Interviewer: What is the target?

Designer: A PIN domain-containing protein from an unclassified Devosia. A nanobody is modelled against a site formed by several of its helices and their adjoining loops.

Interviewer: The target sequence is: MIVIDSSVALQWVLPEPDGERSRSYLGAPDTTAPDIILIEVANVLAKKVRADQMTADEAKVALSIVQDGIGRVAESAPLVHRSLELSVQLSHPVYDCVFLACAERHGRLATRDAPFIRRLTERGFGHLLEPTL

The starting nanobody is: QVQLQESGGGLVQAGGSLRLSCAASGSIGILIFMGWYRQAPGKQRELVAHSTIFGLTEYADSVKGRFTISRDNAKNTVYLQMNSLKPEDTAVYYCNANIFRKGQPAEDYWGQGTQVTVSS

Here is the predicted structure of the unmutated complex.
């Protein structure tokens, strides 16, 4: 399976010039993500609403598209201990490492987070990255 | 099944204007993106403009300030206002819609294309 993070899922509903590869994962049945992804997406959408860039109703629709667009949402709680170990090992925030822990169980991580990609590659975790992003 | 009906192409002199429209019909899910691509002879198809269901827009650099995309969600219709047209805007313009239905991968649909010709 392919683990989706919020950097990919946000491009399903918020346009960027190079977002076409991220949009190819929308609705794909072989995708998964830890459920914290929904909180991360909701936080970004809430910021858009506060900045008058979206209405509250539009943000609700966008969140529903993201939720429906992921093949299987996994529980984050079982990943917490491994995520802490990875965060310490990588000197990187636990919020990103939960997606890596999910990838260790379920397959490769599709992400657009360039700093995280560099950290993973430098520390020998590049094999857990989906190469087409 | 989804169909895209384009209209508004034609021949126009440089500096002129055209307005393209595209209406989606059929078994429509969520039209997340609607917009326009173009293909000139001997060139690759390129994005001109997209509009999301939320009114957010994306333009190719070559058309910024001259073209304006707008969208009527109630009619499932997208418009492209093309001002200050140049000979290099000559192309076939294709309507594109990206459609999501729960339980299915998102799909792209394409119109048959409409010719825009800008004479010097």
């Amino acid at each position: 399976m392919i683990v989706i993070d919020s950097s990919v899922a946000l491009q399903w509903v918020l346009p960027e010039p190079d977002g076409e590869r991220s949009r190819s994962y929308l609705g794909a049945p072989d995708t998964t993500a830890p459920d914290i992804i929904l909180i991360e997406v909701a936080n970004v959408l809430a910021k858009k609403v506060r900045a008058d860039q979206m209405t509250a109703d539009e943000a609700k629709v966008a969140l529903s598209i993201v939720q429906d667009g992921i093949g299987r949402v996994a529980e984050s709680a079982p990943l917490v201990h491994r995520s802490l170990e990875l965060s310490v090992q990588l000197s990187h925030p636990v919020y990103d490492c939960v997606f890596l822990a999910c990838a260790e169980r379920h397959g490769r991580l599709a992400t657009r987070d360039a700093p995280f990609i560099r950290r993973l590659t430098e520390r020998g975790f590049g094999h857990l990255l989906e190469p087409t992003l | 099944q989804v169909q895209l009906q384009e209209s508004g192409g034609g021949l126009v002199q440089a500096g002129g204007s055209l307005r393209l429209s595209c209406a989606a019909s059929g078994s429509i899910g969520i039209l997340i993106f609607m917009g326009w691509y173009r293909q000139a002879p001997g060139k690759q198809r390129e994005l001109v403009a997209h509009s999301t269901i939320f009114g957010l827009t994306e333009y190719a650099d070559s058309v910024k300030g001259r073209f304006t995309i707008s969208r009527d969600n109630a009619k499932n219709t997208v418009y492209l206002q093309m001002n200050s047209l140049k000979p290099e805007d000559t192309a076939v313009y294709y309507c594109n819609a990206n459609i999501f239905r729960k339980g299915q991968p998102a799909e792209d649909y394409w119109g048959q294309g409409t010719q825009v010709t800008v004479s010097s």

How do they meet?

Designer: Every structure and binding outcome here is a computed prediction, not a measurement. Numbering runs sequentially along each chain, without an antibody scheme. The binder's CDR1 lies against target Pro15, Arg23 and Ile65, CDR2 reaches from Pro15 to the helix carrying Val61, and CDR3 spans Leu26 and Asp68. Each round modifies the template, meaning the best design so far.

Interviewer: Would Lys102Phe with Gln104His hurt the binder's grip?

Designer: Yes, predicted binding weakens. In CDR3, phenylalanine still touches target Asp68 but cannot form lysine's salt bridge, which is the likely cost. Binder position 104 only grazes target Gly27 either way.

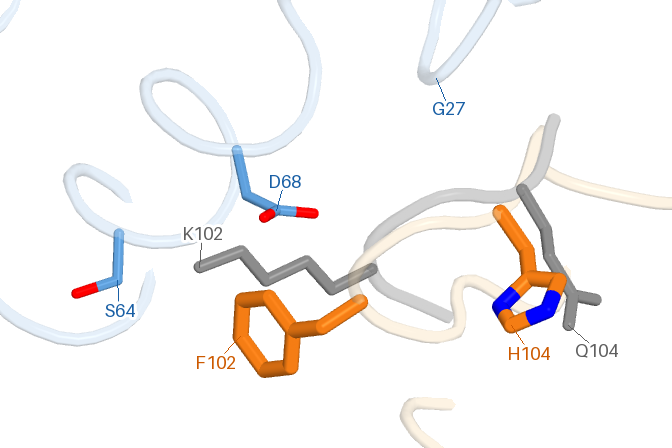
Lys102Phe and Gln104His, with old side chains gray and new ones orange, beside target Gly27, Ser64 and Asp68 in blue. Each close-up shows one of several predicted models, with close polar atoms joined by dashes; a bond that most other predictions lack is treated as absent in the text.

Interviewer: Is the variant with Phe33Ile and Leu56Phe a stronger binder than the template?

Designer: No, it is predicted to be equivalent, so the template stays. Isoleucine keeps CDR1's contacts with target Pro15 and Arg23, while the new phenylalanine in CDR2 trades target Pro15 for Leu14, Gln53 and Met54.

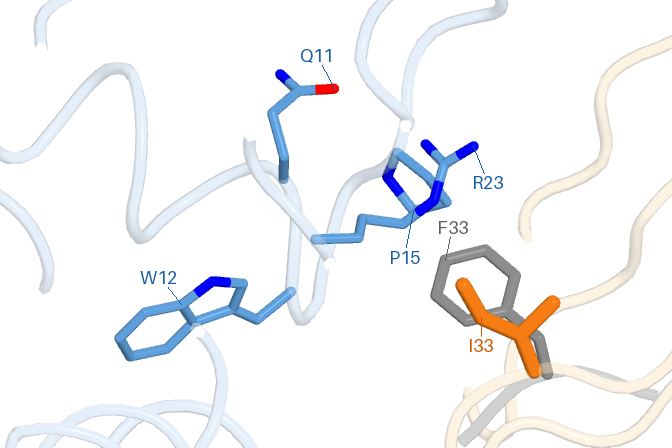
Phe33Ile beside target Gln11, Trp12, Pro15 and Arg23.

Interviewer: Would you expect Phe54Val with Pro105Gly to help engagement?

Designer: No, it should hinder it severely. The variant cannot be placed reliably, so its contacts are unknown. Binder Phe54 covers a mostly nonpolar patch of target Val13, Met54, Glu58, Val61 and Ala62, and valine may be too small for that. Glycine could also loosen CDR3 where proline rests against target Gly27.

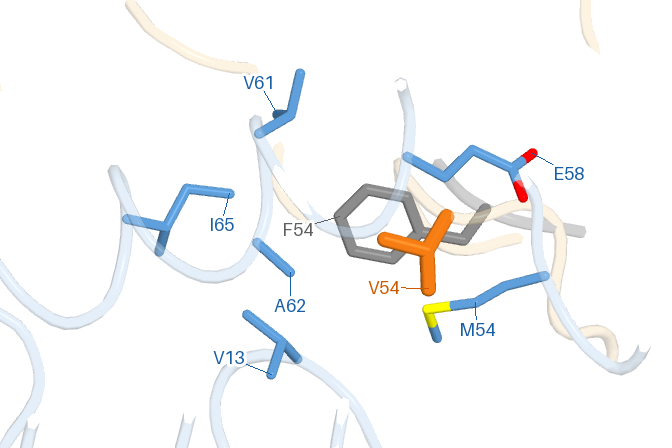
Phe54Val beside target Val13, Met54, Val61 and Ala62.

Interviewer: My colleague thinks Ile32Tyr with Phe54His binds more poorly. Is that true?

Designer: Yes, far more poorly in the prediction, with no dependable binding geometry. Tyrosine may crowd the spot where binder Ile32 meets target Ile65, and histidine may be too polar for phenylalanine's patch. Their effects cannot be separated.

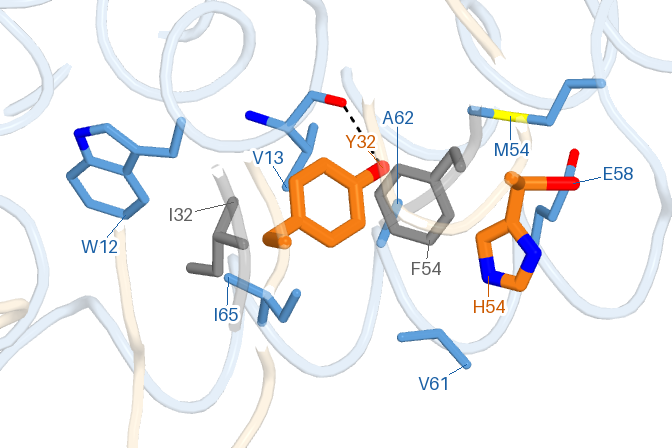
Ile32Tyr and Phe54His beside target Trp12, Met54, Val61 and Ile65.

Interviewer: Is Phe54Tyr with Phe100Trp likely to strengthen binding?

Designer: No, it is expected to weaken it. Tyrosine keeps the same neighbours, while tryptophan in CDR3 holds target Leu26, Ile65 and Asp68 but loses Gly69. Such similar contacts explain little, though burying tyrosine's hydroxyl could be costly.

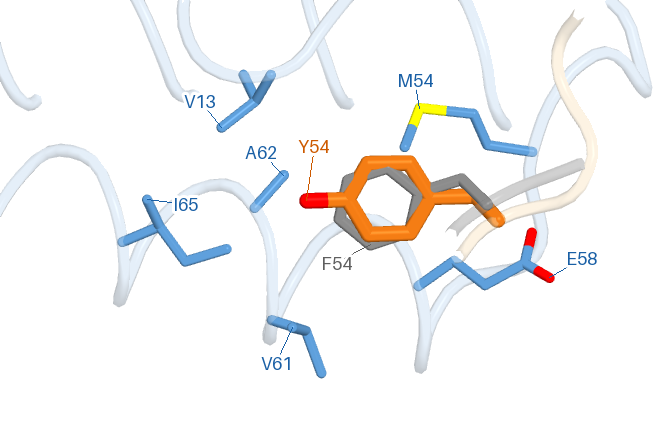
Phe54Tyr beside target Val13, Met54, Glu58 and Ala62.

Interviewer: Would Phe54His with Leu56Gly loosen the grip?

Designer: Yes, predicted binding falls sharply. Histidine gains a hydrogen bond to the backbone of target Val13 but leaves Val61 and Ala62. Glycine gives up leucine's contact with target Pro15, and binder Phe100 loses target Ile65. The new bond apparently cannot repay the lost nonpolar contact.

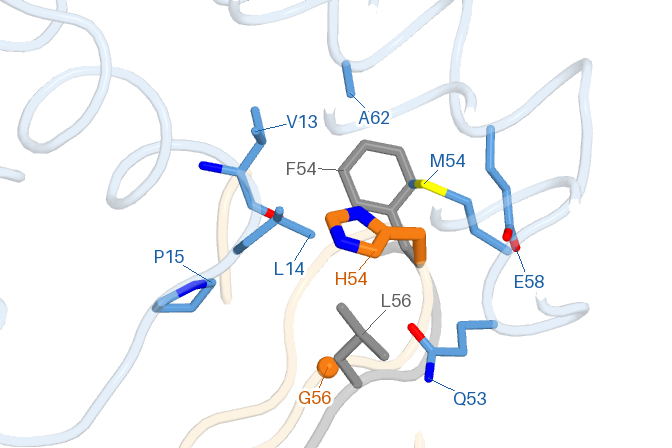
Phe54His and Leu56Gly beside target Val13, Leu14, Pro15 and Met54.

Interviewer: Does Thr52Tyr with Phe100Arg make a stronger binder?

Designer: No, it is predicted to be much weaker, and its placement is uncertain. Tyrosine may be too bulky where threonine touches target Pro15. Arginine could in principle pair with target Asp68, but it also brings charge to where phenylalanine meets the nonpolar Leu26 and Ile65.

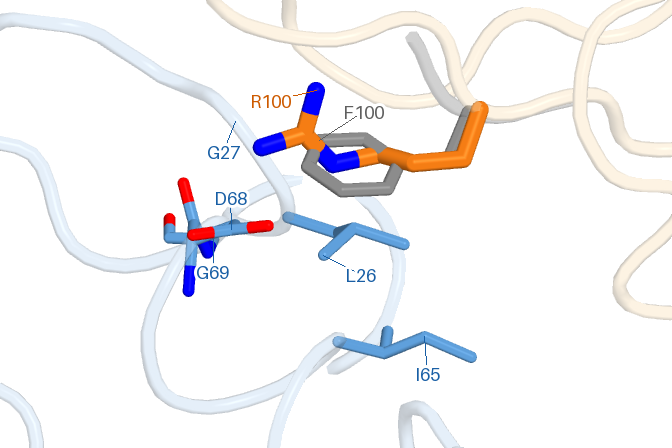
Phe100Arg, laid onto the template's pose, beside target Leu26, Ile65 and Asp68.

Interviewer: Should Phe33Gln with Glu58Trp help the binder engage?

Designer: No, modelled engagement is about the same, so neither replacement is kept. Glutamine loses target Arg23 and only brushes Pro15. Tryptophan settles against target Pro17, which the binder's glutamate hardly reaches, so a gain may offset a loss.

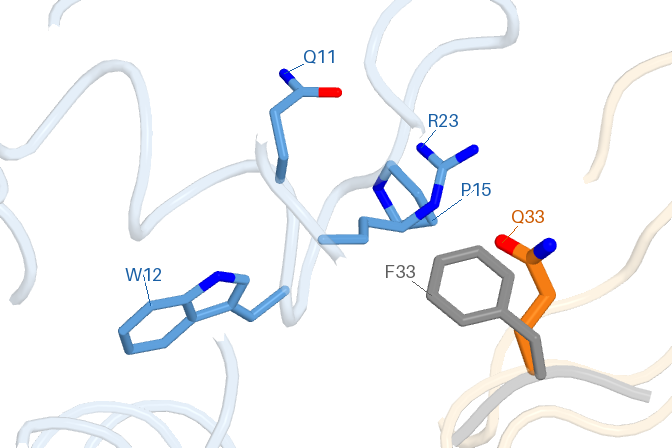
Phe33Gln beside target Gln11, Trp12, Pro15 and Arg23.

Interviewer: My colleague expects Thr52Asn with Phe100Trp to bind more poorly. Do you agree?

Designer: No, it is predicted to bind more strongly and becomes the template. Asparagine exchanges threonine's contact with target Pro15 for a hydrogen bond to the Val13 backbone, while binder Phe54 loses touch with that valine. Tryptophan covers target Leu26, Ile65 and Asp68. Since it also appears in a weaker variant alongside Phe54Tyr, its own contribution is unclear.

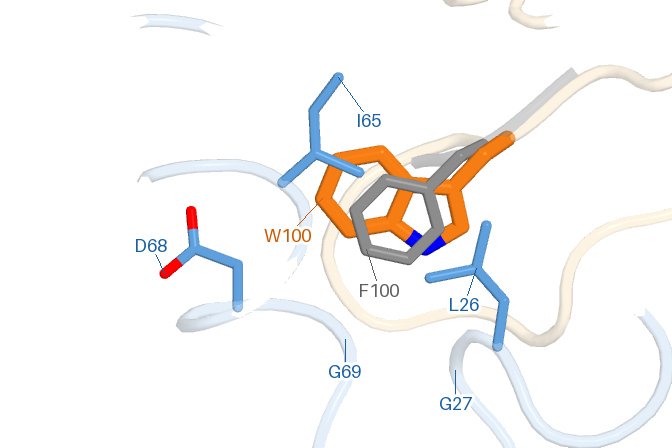
Phe100Trp beside target Leu26, Ile65, Asp68 and Gly69.

Interviewer: Is Leu56Met with Arg101Ser likely to strengthen binding?

Designer: Yes, predicted binding improves, and both are carried forward. Methionine keeps target Pro15 and adds Leu14 and Met54, plausibly because its flexible chain follows that nonpolar surface. Binder Asn98 also gains contact with target Arg23. Neither side chain at binder position 101 touches the target steadily, so any effect there may be indirect.

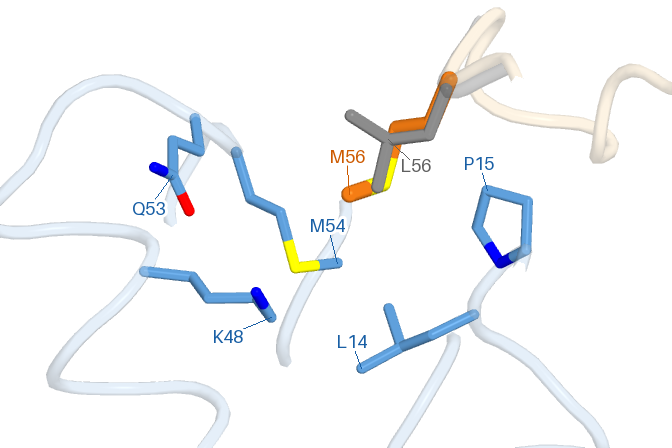
Leu56Met beside target Leu14, Pro15 and Met54.

Interviewer: Would His50Glu with Ile53Leu hurt the grip?

Designer: No, it is predicted to improve it, and both CDR2 replacements join the template. Histidine only skims target Arg23, whereas glutamate forms a salt bridge with it. That pairing may outweigh the lost hydrogen bond from binder framework Tyr37 to target Glu20. Leucine, like isoleucine, scarcely reaches target Val61 and Ile65.

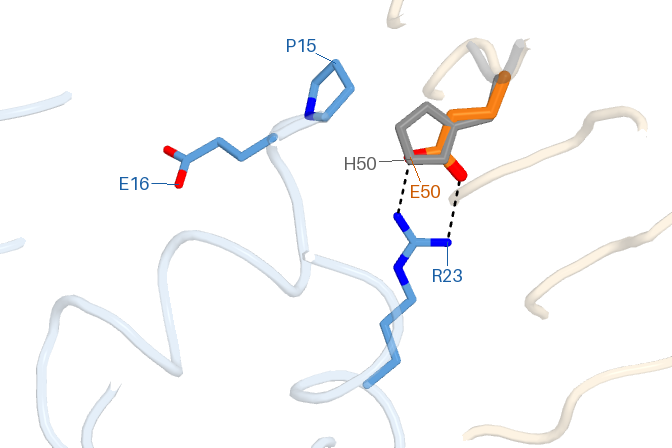
His50Glu beside target Pro15, Glu16 and Arg23.

Interviewer: Is the variant with Phe33Ile and Trp100Phe stronger than this template?

Designer: No, it is computed to be far weaker. Binder Phe33 now touches target Trp12 through Pro15 as well as Arg23, and isoleucine retains only Arg23. That wider role may explain why a replacement tolerated earlier looks costly here. Phenylalanine at 100 keeps tryptophan's partners, although its smaller ring could share the blame.

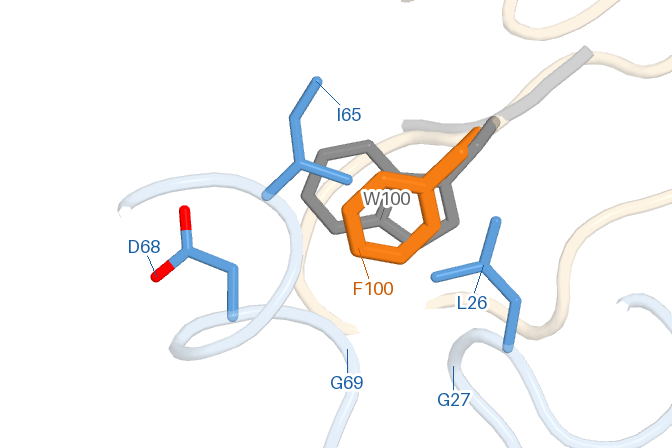
Trp100Phe beside target Leu26, Gly27, Ile65 and Asp68.

Interviewer: Would you expect Ile32Phe with Ala106Val to help?

Designer: No, it should greatly hinder engagement. Phenylalanine leaves target Ile65 for Trp12, Arg23 and Leu26, and binder Phe33 loses target Trp12, suggesting that the neighbouring rings compete for room. Valine preserves alanine's backbone hydrogen bond with target Leu26 but leans on Ser24 instead.

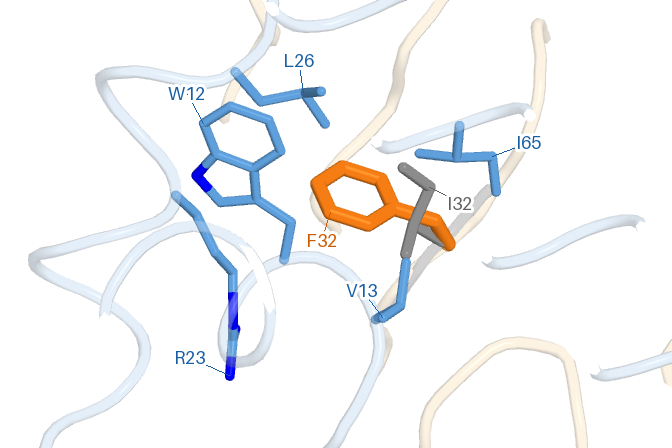
Ile32Phe beside target Trp12, Arg23, Leu26 and Ile65.

Interviewer: Does Asn52Trp with Phe54Asn bind more poorly, as my colleague suspects?

Designer: Yes, the predicted loss is large. The new asparagine takes over the hydrogen bond to target Val13 but abandons Met54, Glu58, Val61 and Ala62. Tryptophan spreads over target Trp12 through Pro15, apparently displacing binder Phe33 from most of that stretch.

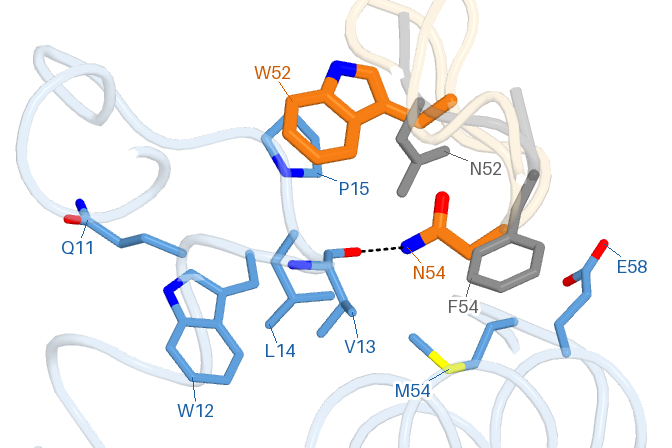
Asn52Trp and Phe54Asn beside target Trp12, Val13, Pro15 and Met54.

Interviewer: Is Asn52Asp with Glu58Tyr likely to tighten binding?

Designer: No, it is expected to weaken it. Aspartate stays against target Pro15 but loses the bond to Val13, probably because it lacks asparagine's hydrogen-donating amide. Tyrosine touches only target Pro17, whereas the binder's glutamate now lies along Pro15, Glu16 and Pro17.

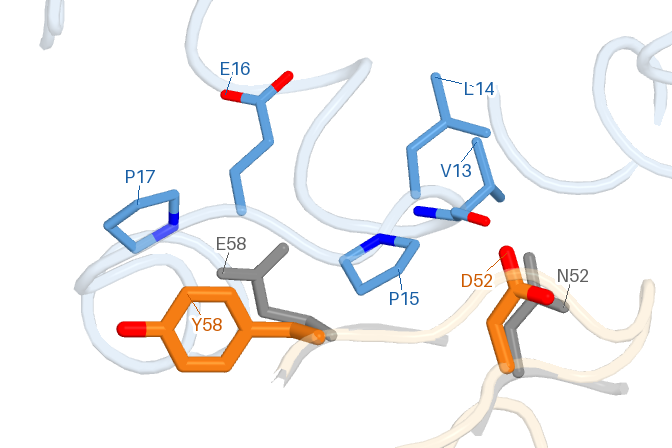
Asn52Asp and Glu58Tyr beside target Val13, Pro15, Glu16 and Pro17.

Interviewer: Would Ile32Asn with Phe54Tyr hurt the grip?

Designer: Yes, modelled binding is far weaker. Asparagine bonds to the target backbone at Trp12 and tyrosine at Ala62, but they give up Ile65 and Val61 respectively. Polar groups must shed water to make such bonds, which may leave little gain to offset the lost hydrophobic contact.

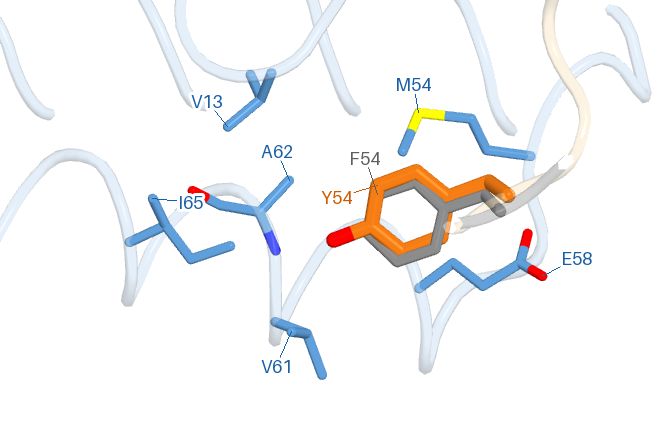
Phe54Tyr beside target Met54, Glu58, Val61 and Ala62.

Interviewer: Does Asn98His with Pro105Lys give a stronger binder?

Designer: No, predicted binding is comparable, and the template stands. Histidine touches target Arg23 as asparagine does, and lysine keeps target Gly27 while adding Ala28. These CDR3 positions seem to allow some variation.

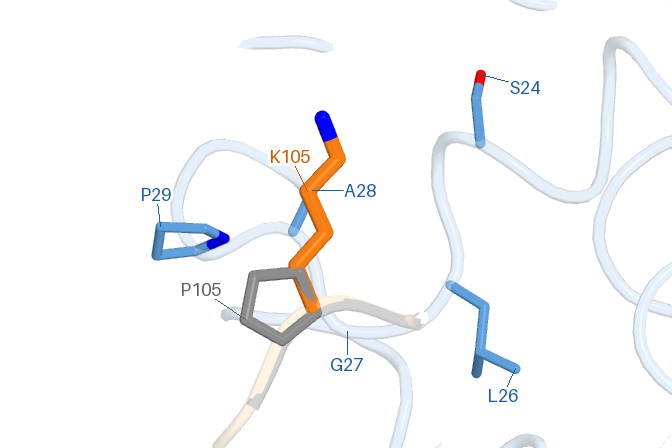
Pro105Lys beside target Leu26, Gly27, Ala28 and Pro29.

Interviewer: Would you expect Asn52Trp with Trp100Leu to help engagement?

Designer: No, it should hinder it badly, and no trustworthy arrangement emerges. Tryptophan probably sacrifices asparagine's bond to target Val13 and crowds its neighbours, while leucine offers less surface to target Leu26, Ile65 and Asp68.

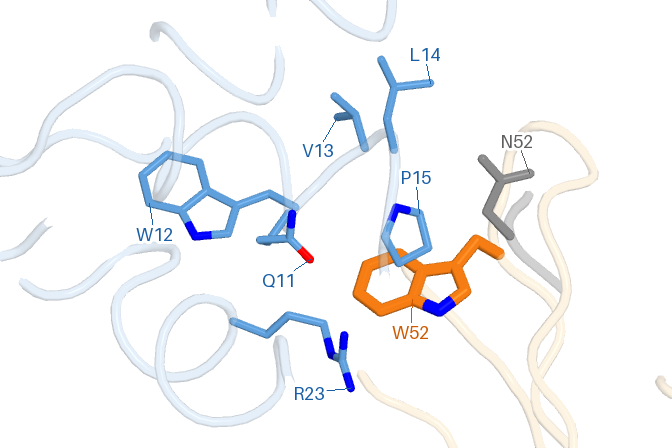
Asn52Trp beside target Trp12, Val13, Leu14 and Pro15.

Interviewer: Which design comes out best overall?

Designer: The one carrying His50Glu, Thr52Asn, Ile53Leu, Leu56Met, Phe100Trp and Arg101Ser. It is predicted to bind far better than the start, with a confidently modelled interface.

Its sequence is: QVQLQESGGGLVQAGGSLRLSCAASGSIGILIFMGWYRQAPGKQRELVAESNLFGMTEYADSVKGRFTISRDNAKNTVYLQMNSLKPEDTAVYYCNANIWSKGQPAEDYWGQGTQVTVSS

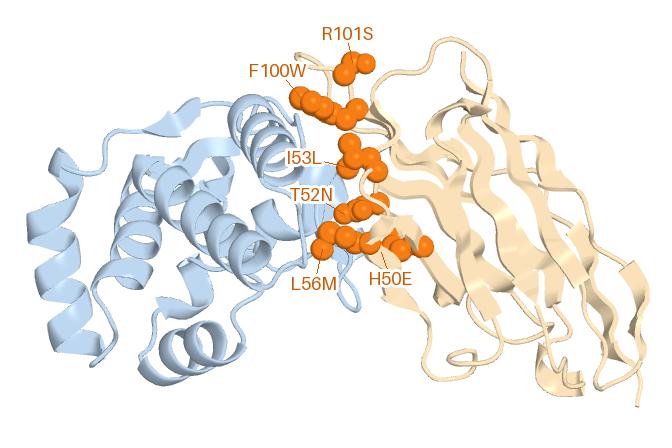
The final complex, with the target pale blue, the binder pale orange and side chains that differ from the start as orange spheres.

Interviewer: What does this target want from a binder?

Designer: Because the replacements come in pairs, individual roles are inferred. The predictions favor broad hydrophobic coverage: binder Ile32 on target Ile65, binder Phe33 along target Trp12 through Pro15, binder Met56 across target Leu14, Pro15 and Met54, and binder Trp100 between target Leu26 and Ile65. They especially favor binder Phe54 against target Val61 and Ala62, since every variant replacing it fares worse.

Around that core, they favor matched polar groups: binder Glu50 opposite target Arg23, binder Lys102 opposite target Asp68, and the small amide of binder Asn52 at the backbone of target Val13. They disfavor bulky rings at binder positions 32 and 52, nonaromatic side chains at 100, and giving up nonpolar contact at 32 or 54 for a hydrogen bond.